Design review of a minibinder against an oomycete DinB-like protein

The target was a DinB-like domain-containing protein from Oomycota, and the sequence used may represent a single domain of it. The site was a broad, mostly helical surface, with hydrophobic side chains bordered by charged residues, loops and short stretches of strand.

Target sequence: MVAAKDQDGTVKTTPVIHYDKRARNTDIEHDRDSALYQIETIRRNIRAMTPEVLSSPVQGAFMLSAEGTEFAFESTLSREMAFAVHHCIHHNALVKVLLQQHFPDVSLPQQFGMAPSTLNFNMLETS

Starting binder, 88 residues: NNFLLDHLDNTAAAAKMDPKKLMKKYGISEDSIVGKIIRNAPYISIYMFRRILKSMKDAGYDEFFEDLDDDDDFFDSLDSDFFDFFFN

Structure prediction before any mutation:
């Protein structure tokens, strides 16, 4: 029993998020305006997510062997969105270190790349 | 929620930089590991969001995408060797 029909005959299946499967290999360069457009599209989609959609069951899938075999696990959209936030924070933290090390003139927001737990700890120390 | 939107704002701030000008000023090759990380930083930061949203669309949740002309091929434009560095 792999899929269930929804109320208007549209088939909805359990989404499977393949975190380790690669995109097609293309040499297309993207400018900064394209990145800003994609960020705004993601922002709009996130704002449109209702609590019901966020509770939707999904599967995450990782490659755990060199043979390419995936391990699947049960989750919800909200849990996987939290995972994506942590990835974004960690990547921005790496970018912050590289920018500060190689481009000393660059100014970044002070909260750039900081996890919520780090921000909370810093607030407690300053009060 | 507010933390997610704040991190998208931080990613947008990185995207507004002109990394080619900075790399020329400091003599960093665009083809080096550092150069590739900085050029592609905003795309890598948002990659998992795009992967999740594409999977929801493929499973029949199309009503959550606006009817804007978007280029779903942006996933396909990431350098595969660079992609391995961050996701593997």
């Amino acid at each position: 029993m792999v899929a269930a029909k929804d109320q208007d005959g549209t088939v909805k299946t359990t989404p499977v998020i393949h975190y380790d499967k690669r995109a097609r290999n293309t040499d297309i360069e993207h400018d900064r305006d394209s990145a800003l457009y994609q960020i705004e599209t993601i922002r709009r989609n996130i704002r449109a997510m209702t609590p019901e959609v966020l509770s939707s069951p999904v599967q995450g899938a990782f490659m755990l062997s060199a043979e390419g075999t995936e391990f699947a696990f049960e989750s919800t959209l909200s849990r996987e969105m939290a995972f994506a936030v942590h990835h974004c924070i960690h990547h921005n933290a790496l970018v912050k270190v590289l920018l500060q090390q190689h481009f000393p003139d660059v100014s970044l927001p002070q909260q750039f790349g900081m996890a919520p737990s780090t921000l909370n700890f810093n607030m407690l120390e300053t009060s | 929620n507010n933390f997610l939107l704040d991190h998208l704002d931080n990613t947008a701030a990185a995207a507004k930089m002109d990394p080619k000008k900075l790399m020329k000023k400091y003599g960093i090759s665009e083809d080096s590991i550092v150069g590739k990380i900085i050029r592609n930083a905003p795309y890598i930061s948002i990659y998992m969001f795009r992967r999740i949203l594409k999977s929801m669309k493929d499973a029949g949740y199309d009503e959550f995408f606006e009817d804007l002309d978007d280029d779903d091929d942006f996933f396909d434009s990431l350098d595969s060797d660079f992609f391995d560095f961050f996701f593997n």

All structures and effects on binding described here were computed, not measured. The binder had five helices, of which helices 1 and 3 supplied much of the interface. Each mutant was made from, and compared with, the best design up to that point, called the working design. Edits always refer to binder residues.

Mutant 1. H7F and R50F replaced a helix 1 histidine that rested against target I89 and a helix 3 arginine that hydrogen-bonded to target Q38. Binding under these edits was predicted to be preserved, and the starting binder remained the working design. F7 reached target C88 as well as I89, while F50 only grazed target I42. The added hydrophobic contact may have been offset by lost hydrogen bonds.

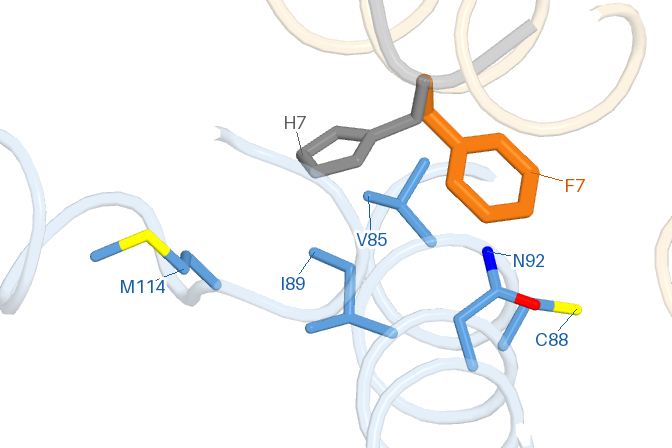
H7F near target V85, C88 and I89, with the old side chain in gray, the new one in orange and target residues in blue. Dashes in these pictures mark polar contacts in a single prediction; the text counts only contacts that most of the models share.

Mutant 2. S45P and R50E changed helix 3 residues that hydrogen-bonded to target N92 and Q38, respectively. Following these edits, the modelled complex showed essentially unchanged binding, and neither was kept. P45 lay against target C88 and H91, and E50 found no lasting partner. Neither original hydrogen bond appeared essential.

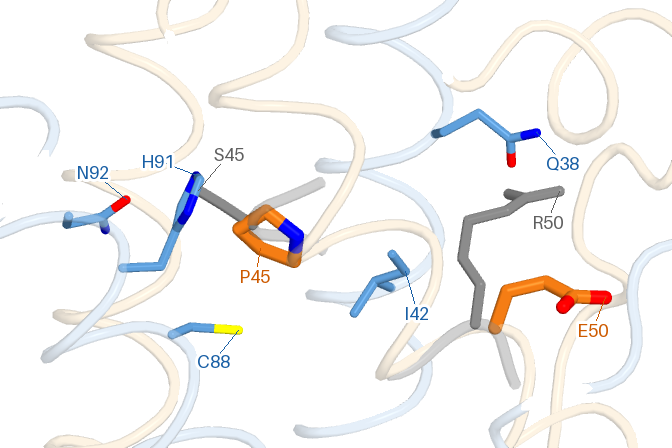
S45P and R50E with target Q38, I42, C88, H91 and N92.

Mutant 3. T11I, P42N, S77K and F87V were spread over four helices. Binder T11 had touched target I39 and hydrogen-bonded to N92, P42 had met target R32 and A35, S77 had brushed target T26 and I28, and F87 had leaned on target H87. The bottom line was little effect on predicted binding, and the set was dropped. I11 contacted target I39 and C88, but the other new side chains made no stable contact. Their losses were perhaps small, or balanced by the isoleucine.

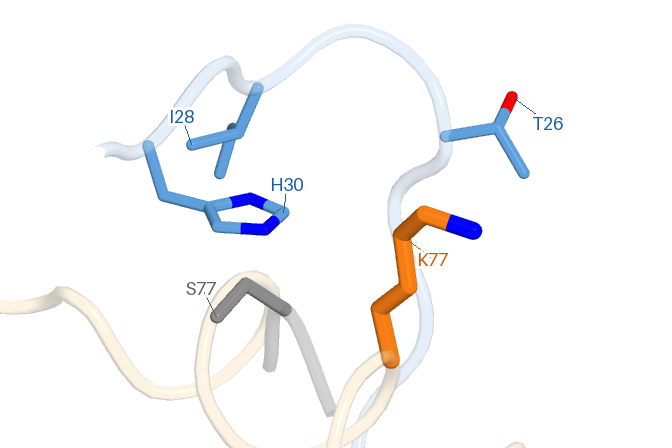
S77K beside target T26, I28 and H30.

Mutant 4. M17Q and M56R replaced methionines touching target L99 from helix 1 and target P15 and L77 from helix 3, while L68G and D69Y altered loop residues with little or no contact. Predicted affinity was similar to that of the working design, which stayed in place. Q17 met target V106, R56 kept the methionine's partners, and neither loop residue engaged. Arginine's long aliphatic stem probably stood in for methionine.

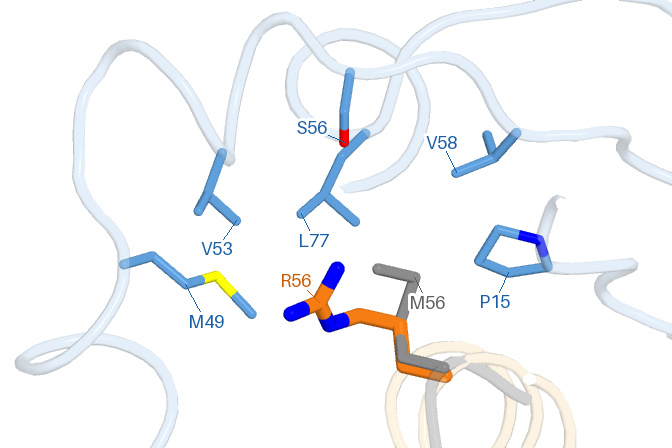
M56R among target P15, M49, V53 and L77.

Mutant 5. F3R and A15M lay in helix 1, where F3 touched target P116, and A15 touched target L36 and made a backbone hydrogen bond to target R32. On the prediction, this mutant might well bind as tightly as the working design, and it was not adopted. R3 only skimmed target I89, and M15 reproduced the alanine's contacts, so its extra length apparently bought little.

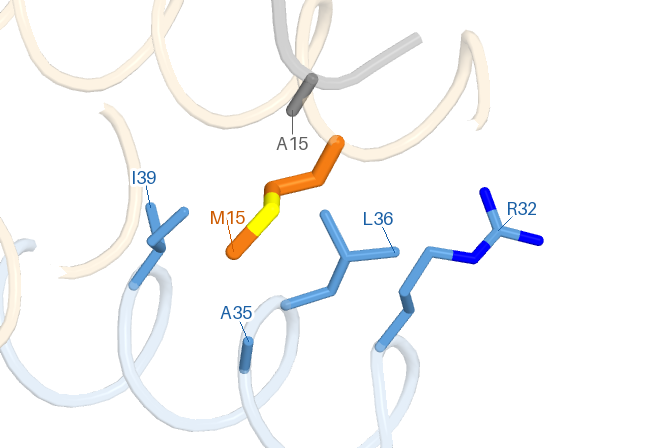
A15M beside target R32, A35, L36 and I39.

Mutant 6. F3I and I37D changed the ring against target P116 and a helix 3 isoleucine against target L98. Computed binding was preserved under this pair, which was not carried forward. Both new side chains retained only a glancing contact with those partners, suggesting that neither contact bore much of the load.

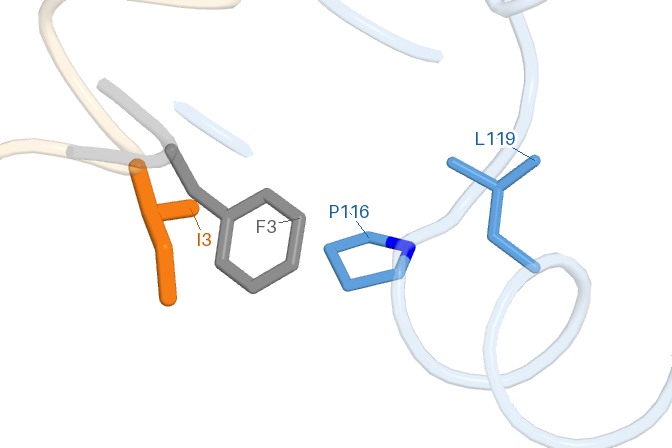
F3I near target P116 and L119.

Mutant 7. I37L altered the same neighbour of target L98, and D76S replaced a helix 4 aspartate that lay against target R24 and hydrogen-bonded to its backbone. Afterwards the complex showed about the same predicted binding, and the working design stood. L37 touched target L94 and L98, while S76 bonded to the backbone of target A23. Each seemed to do much the same job as its predecessor.

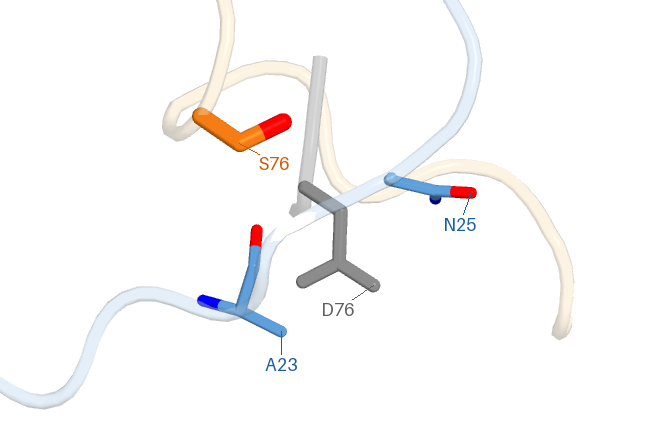
D76S near target A23 and N25, with the old binder laid onto the new pose.

Mutant 8. I38V shortened a helix 3 side chain against target L99 and F103, and F86W enlarged a helix 5 ring against target H91 and L94. On balance, predicted binding was unaffected, and neither edit was kept. V38 held both partners, whereas W86 held only target L94. A slightly smaller hydrophobic residue was apparently adequate at position 38.

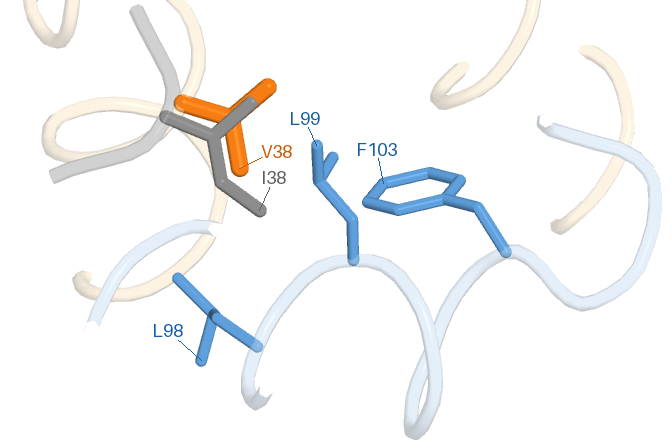
I38V facing target L98, L99 and F103.

Mutant 9. A12Y replaced a helix 1 alanine touching target I39, and E63K reversed the charge of a loop residue salt-bridged to target K12. Against the working design, computed affinity was similar, so both were set aside. Y12 spread across target L36, I39 and E40, while K63 lost the salt bridge. Either these effects cancelled or both were minor, as exposed salt bridges often are.

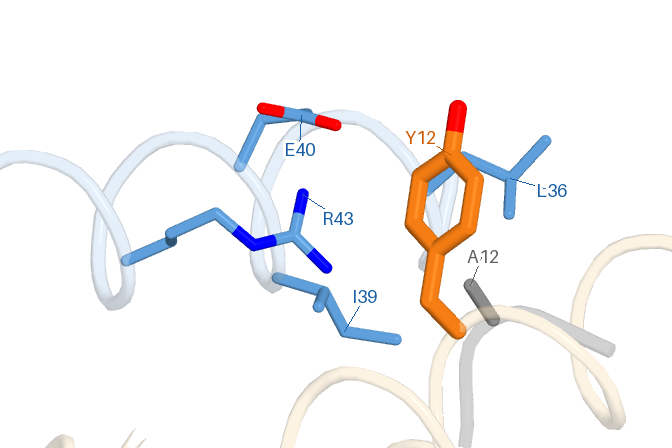
A12Y with target L36, I39, E40 and R43.

Mutant 10. F3Y added a hydroxyl to the ring beside target P116. Y26R replaced a helix 2 tyrosine that touched target F103 and P104 and hydrogen-bonded to D105. As modelled, the mutant might well bind about as tightly as the working design, which was retained. Y3 contacted target V85 and P116. R26 kept target F103 and formed a salt bridge with target D105, but binder K25 lost its own bridge to that residue, so one charge pair probably just replaced another.

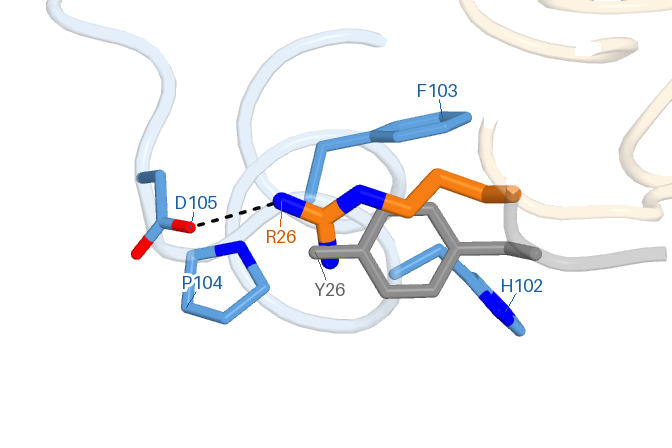
Y26R beside target H102, F103, P104 and D105.

Mutant 11. H7M, V34M, F49Y and F65Y came together. Binder H7 had touched target I89, V34 target H102, and loop residue F65 target N45, while F49 in helix 3 sat among target I42, M81, A84, V85 and C88. Binding under these edits was expected to be preserved, and none was kept. M7 and Y49 retained the old contacts, M34 added target L98, and Y65 met target R44 with a backbone hydrogen bond to N45. The largely conserved packing may explain the result.

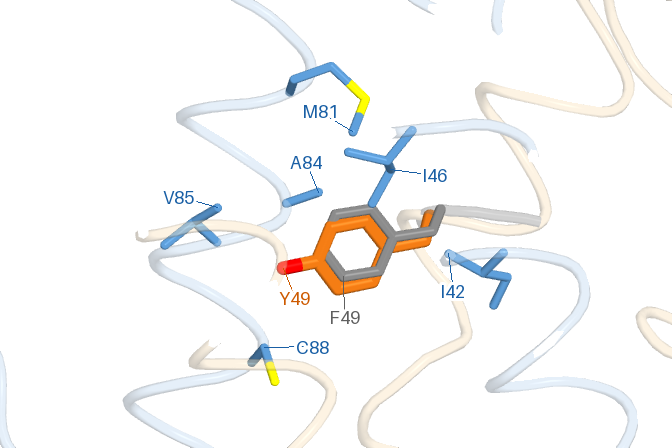
F49Y among target I42, I46, M81, A84, V85 and C88.

Mutant 12. H7Q and A14L both lay in helix 1. H7 had rested on target I89, and A14 had touched target F112 and made a backbone hydrogen bond to target R32. Following these edits, the complex showed greatly improved predicted binding, and this mutant became the working design. Q7 still touched target I89, L14 spanned target V95 and F112, and binder S45 gained a hydrogen bond to target H91. Leucine plausibly filled hydrophobic space that alanine could not reach, although neither edit was tested alone.

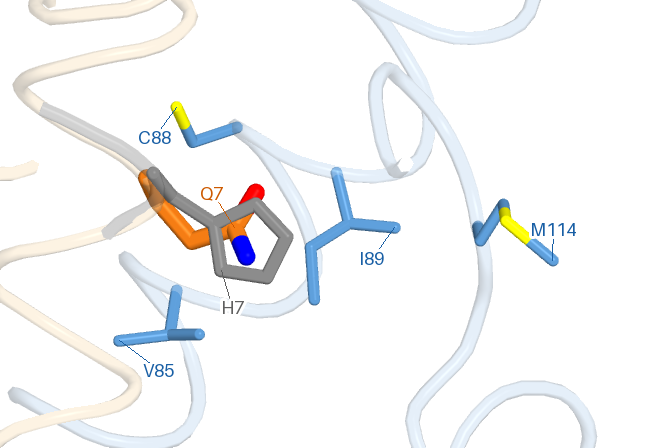
H7Q near target V85, C88, I89 and M114.

Mutant 13. E66D shortened a loop glutamate with a salt bridge to target R44 and a backbone hydrogen bond to N45, and F87V removed the ring against target H87. The net prediction was unaffected binding, and the edits were dropped. D66 made no persistent contact, and V87 scarcely reached target H87. Both original contacts seemed dispensable.

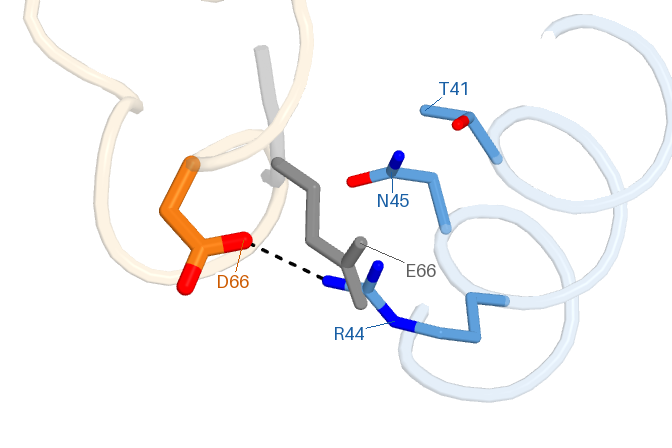
E66D near target T41, R44 and N45.

Mutant 14. F3Y changed a ring that now touched target V85, I89, P116 and L119, and Q7H restored the original histidine beside target I89. Predicted affinity was lower than that of the working design, so F3 and Q7 stayed. Y3 retained only target P116, while H7 still met I89. Reduced packing at position 3 may have contributed, but F3Y had been tolerated in mutant 10, which hinted that glutamine mattered at position 7. Its contacts did not show why.

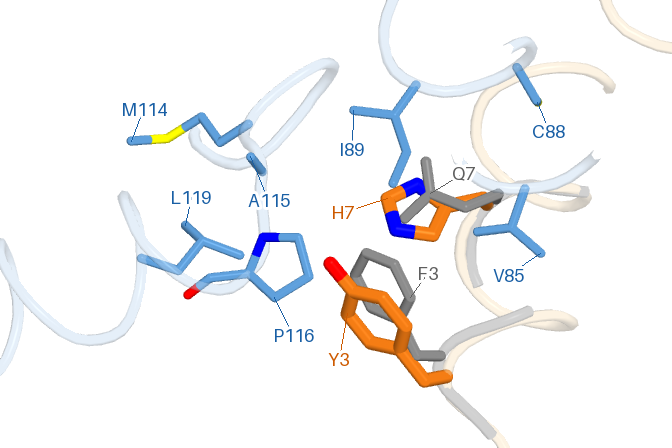
F3Y and Q7H with target V85, I89, P116 and L119.

Mutant 15. L8Q replaced a helix 1 leucine lying against target I39, I42 and R43, and I38D replaced the isoleucine against target L99 and F103. By the prediction, this mutant might well bind far less tightly than the working design, and it was discarded. Q8 touched target I42, R43 and I46, and D38 kept only target F103. Placing an amide and a charge against hydrophobic surfaces probably cost hydration with little in return, though the share of each was unresolved.

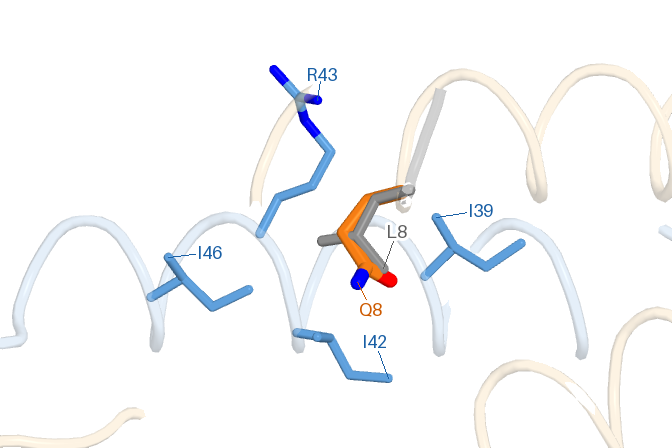
L8Q among target I39, I42, R43 and I46.

Mutant 16. L4E and A15V changed helix 1 residues that touched target I46 and V85, and target L36, respectively. Binding under these edits was predicted to improve, and both entered the working design. E4 kept the leucine's partners and added target M81. V15 contacted target R32, A35 and L36, with a backbone hydrogen bond to R32. Compact, branched valine may have fitted this surface better than the methionine of mutant 5, while glutamate presumably packed through its methylene groups. Neither edit could be credited alone.

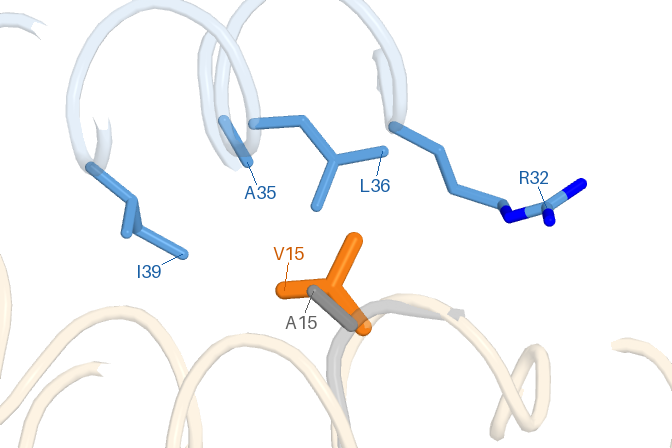
A15V beside target R32, A35, L36 and I39.

Mutant 17. I38L, N40L, S45L and S55A all lay in helix 3. I38 had touched target L98, L99 and F103, N40 and S45 had just brushed target E29 and C88, respectively, and S55 had met target I17 and hydrogen-bonded to the backbone of V16. Following these edits, the modelled complex showed improved binding, and all four were kept. L38 held target L99 and F103, L40 had no stable partner, L45 settled against target A84 and C88, and A55 lay on target V16 and I17. Leucine at position 45 may have covered hydrophobic surface more fully than serine or the earlier proline, but no mutant isolated it.

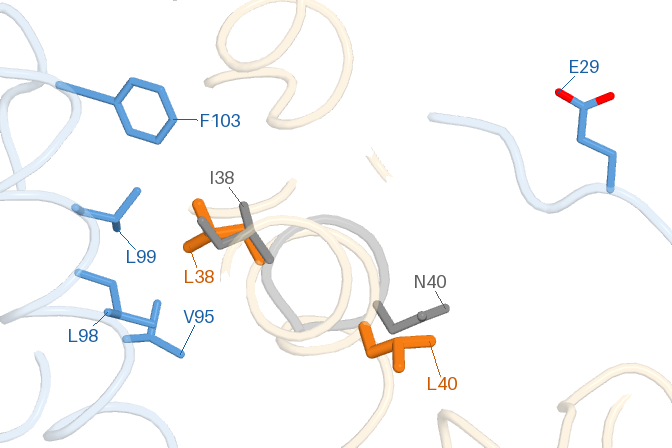
I38L and N40L with target E29, V95, L98, L99 and F103.

Mutant 17 was the best design overall, carrying L4E, H7Q, A14L, A15V, I38L, N40L, S45L and S55A. Its predicted binding was far better than that of the starting binder, and its interface was modelled with confidence.

Final binder: NNFELDQLDNTAALVKMDPKKLMKKYGISEDSIVGKILRLAPYILIYMFRRILKAMKDAGYDEFFEDLDDDDDFFDSLDSDFFDFFFN

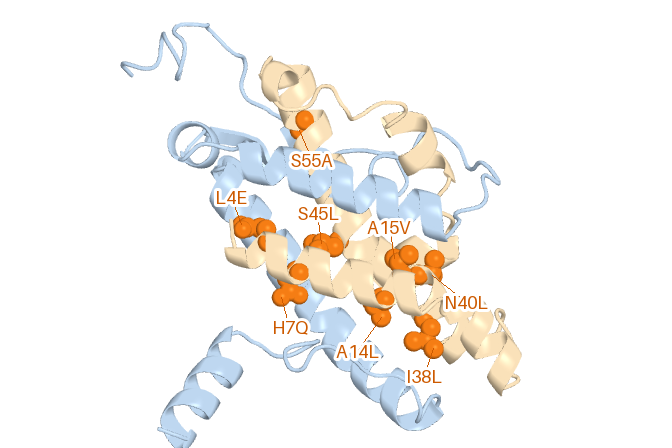
The final complex, with the target in pale blue, the binder in pale orange and side chains that differ from the start as orange spheres.

The predictions favored hydrophobic coverage of the target's helices by binder helices 1 and 3. In helix 1, that meant leucine at position 8 against target I39 and I42, leucine at 14 against target F112, and valine at 15 against target A35 and L36. Polar side chains with aliphatic stems, E4 and Q7, suited the stretch around target V85. In helix 3, the favored pattern was an aliphatic residue at 38 against target L99 and F103, leucine at 45 against target A84 and C88, and an aromatic ring at 49 between target I42 and M81. Because edits always came in groups, these individual preferences remained inferences.

The predictions disfavored making binder positions 8 and 38 polar or charged together, and exchanging F3 and Q7 for tyrosine and histidine. Mutants that removed the hydrogen bond at binder position 50, the loop salt bridges at 63 or 66, or the ring at 87 made little difference, whereas every predicted gain included a larger aliphatic side chain replacing an alanine or serine that faced the target.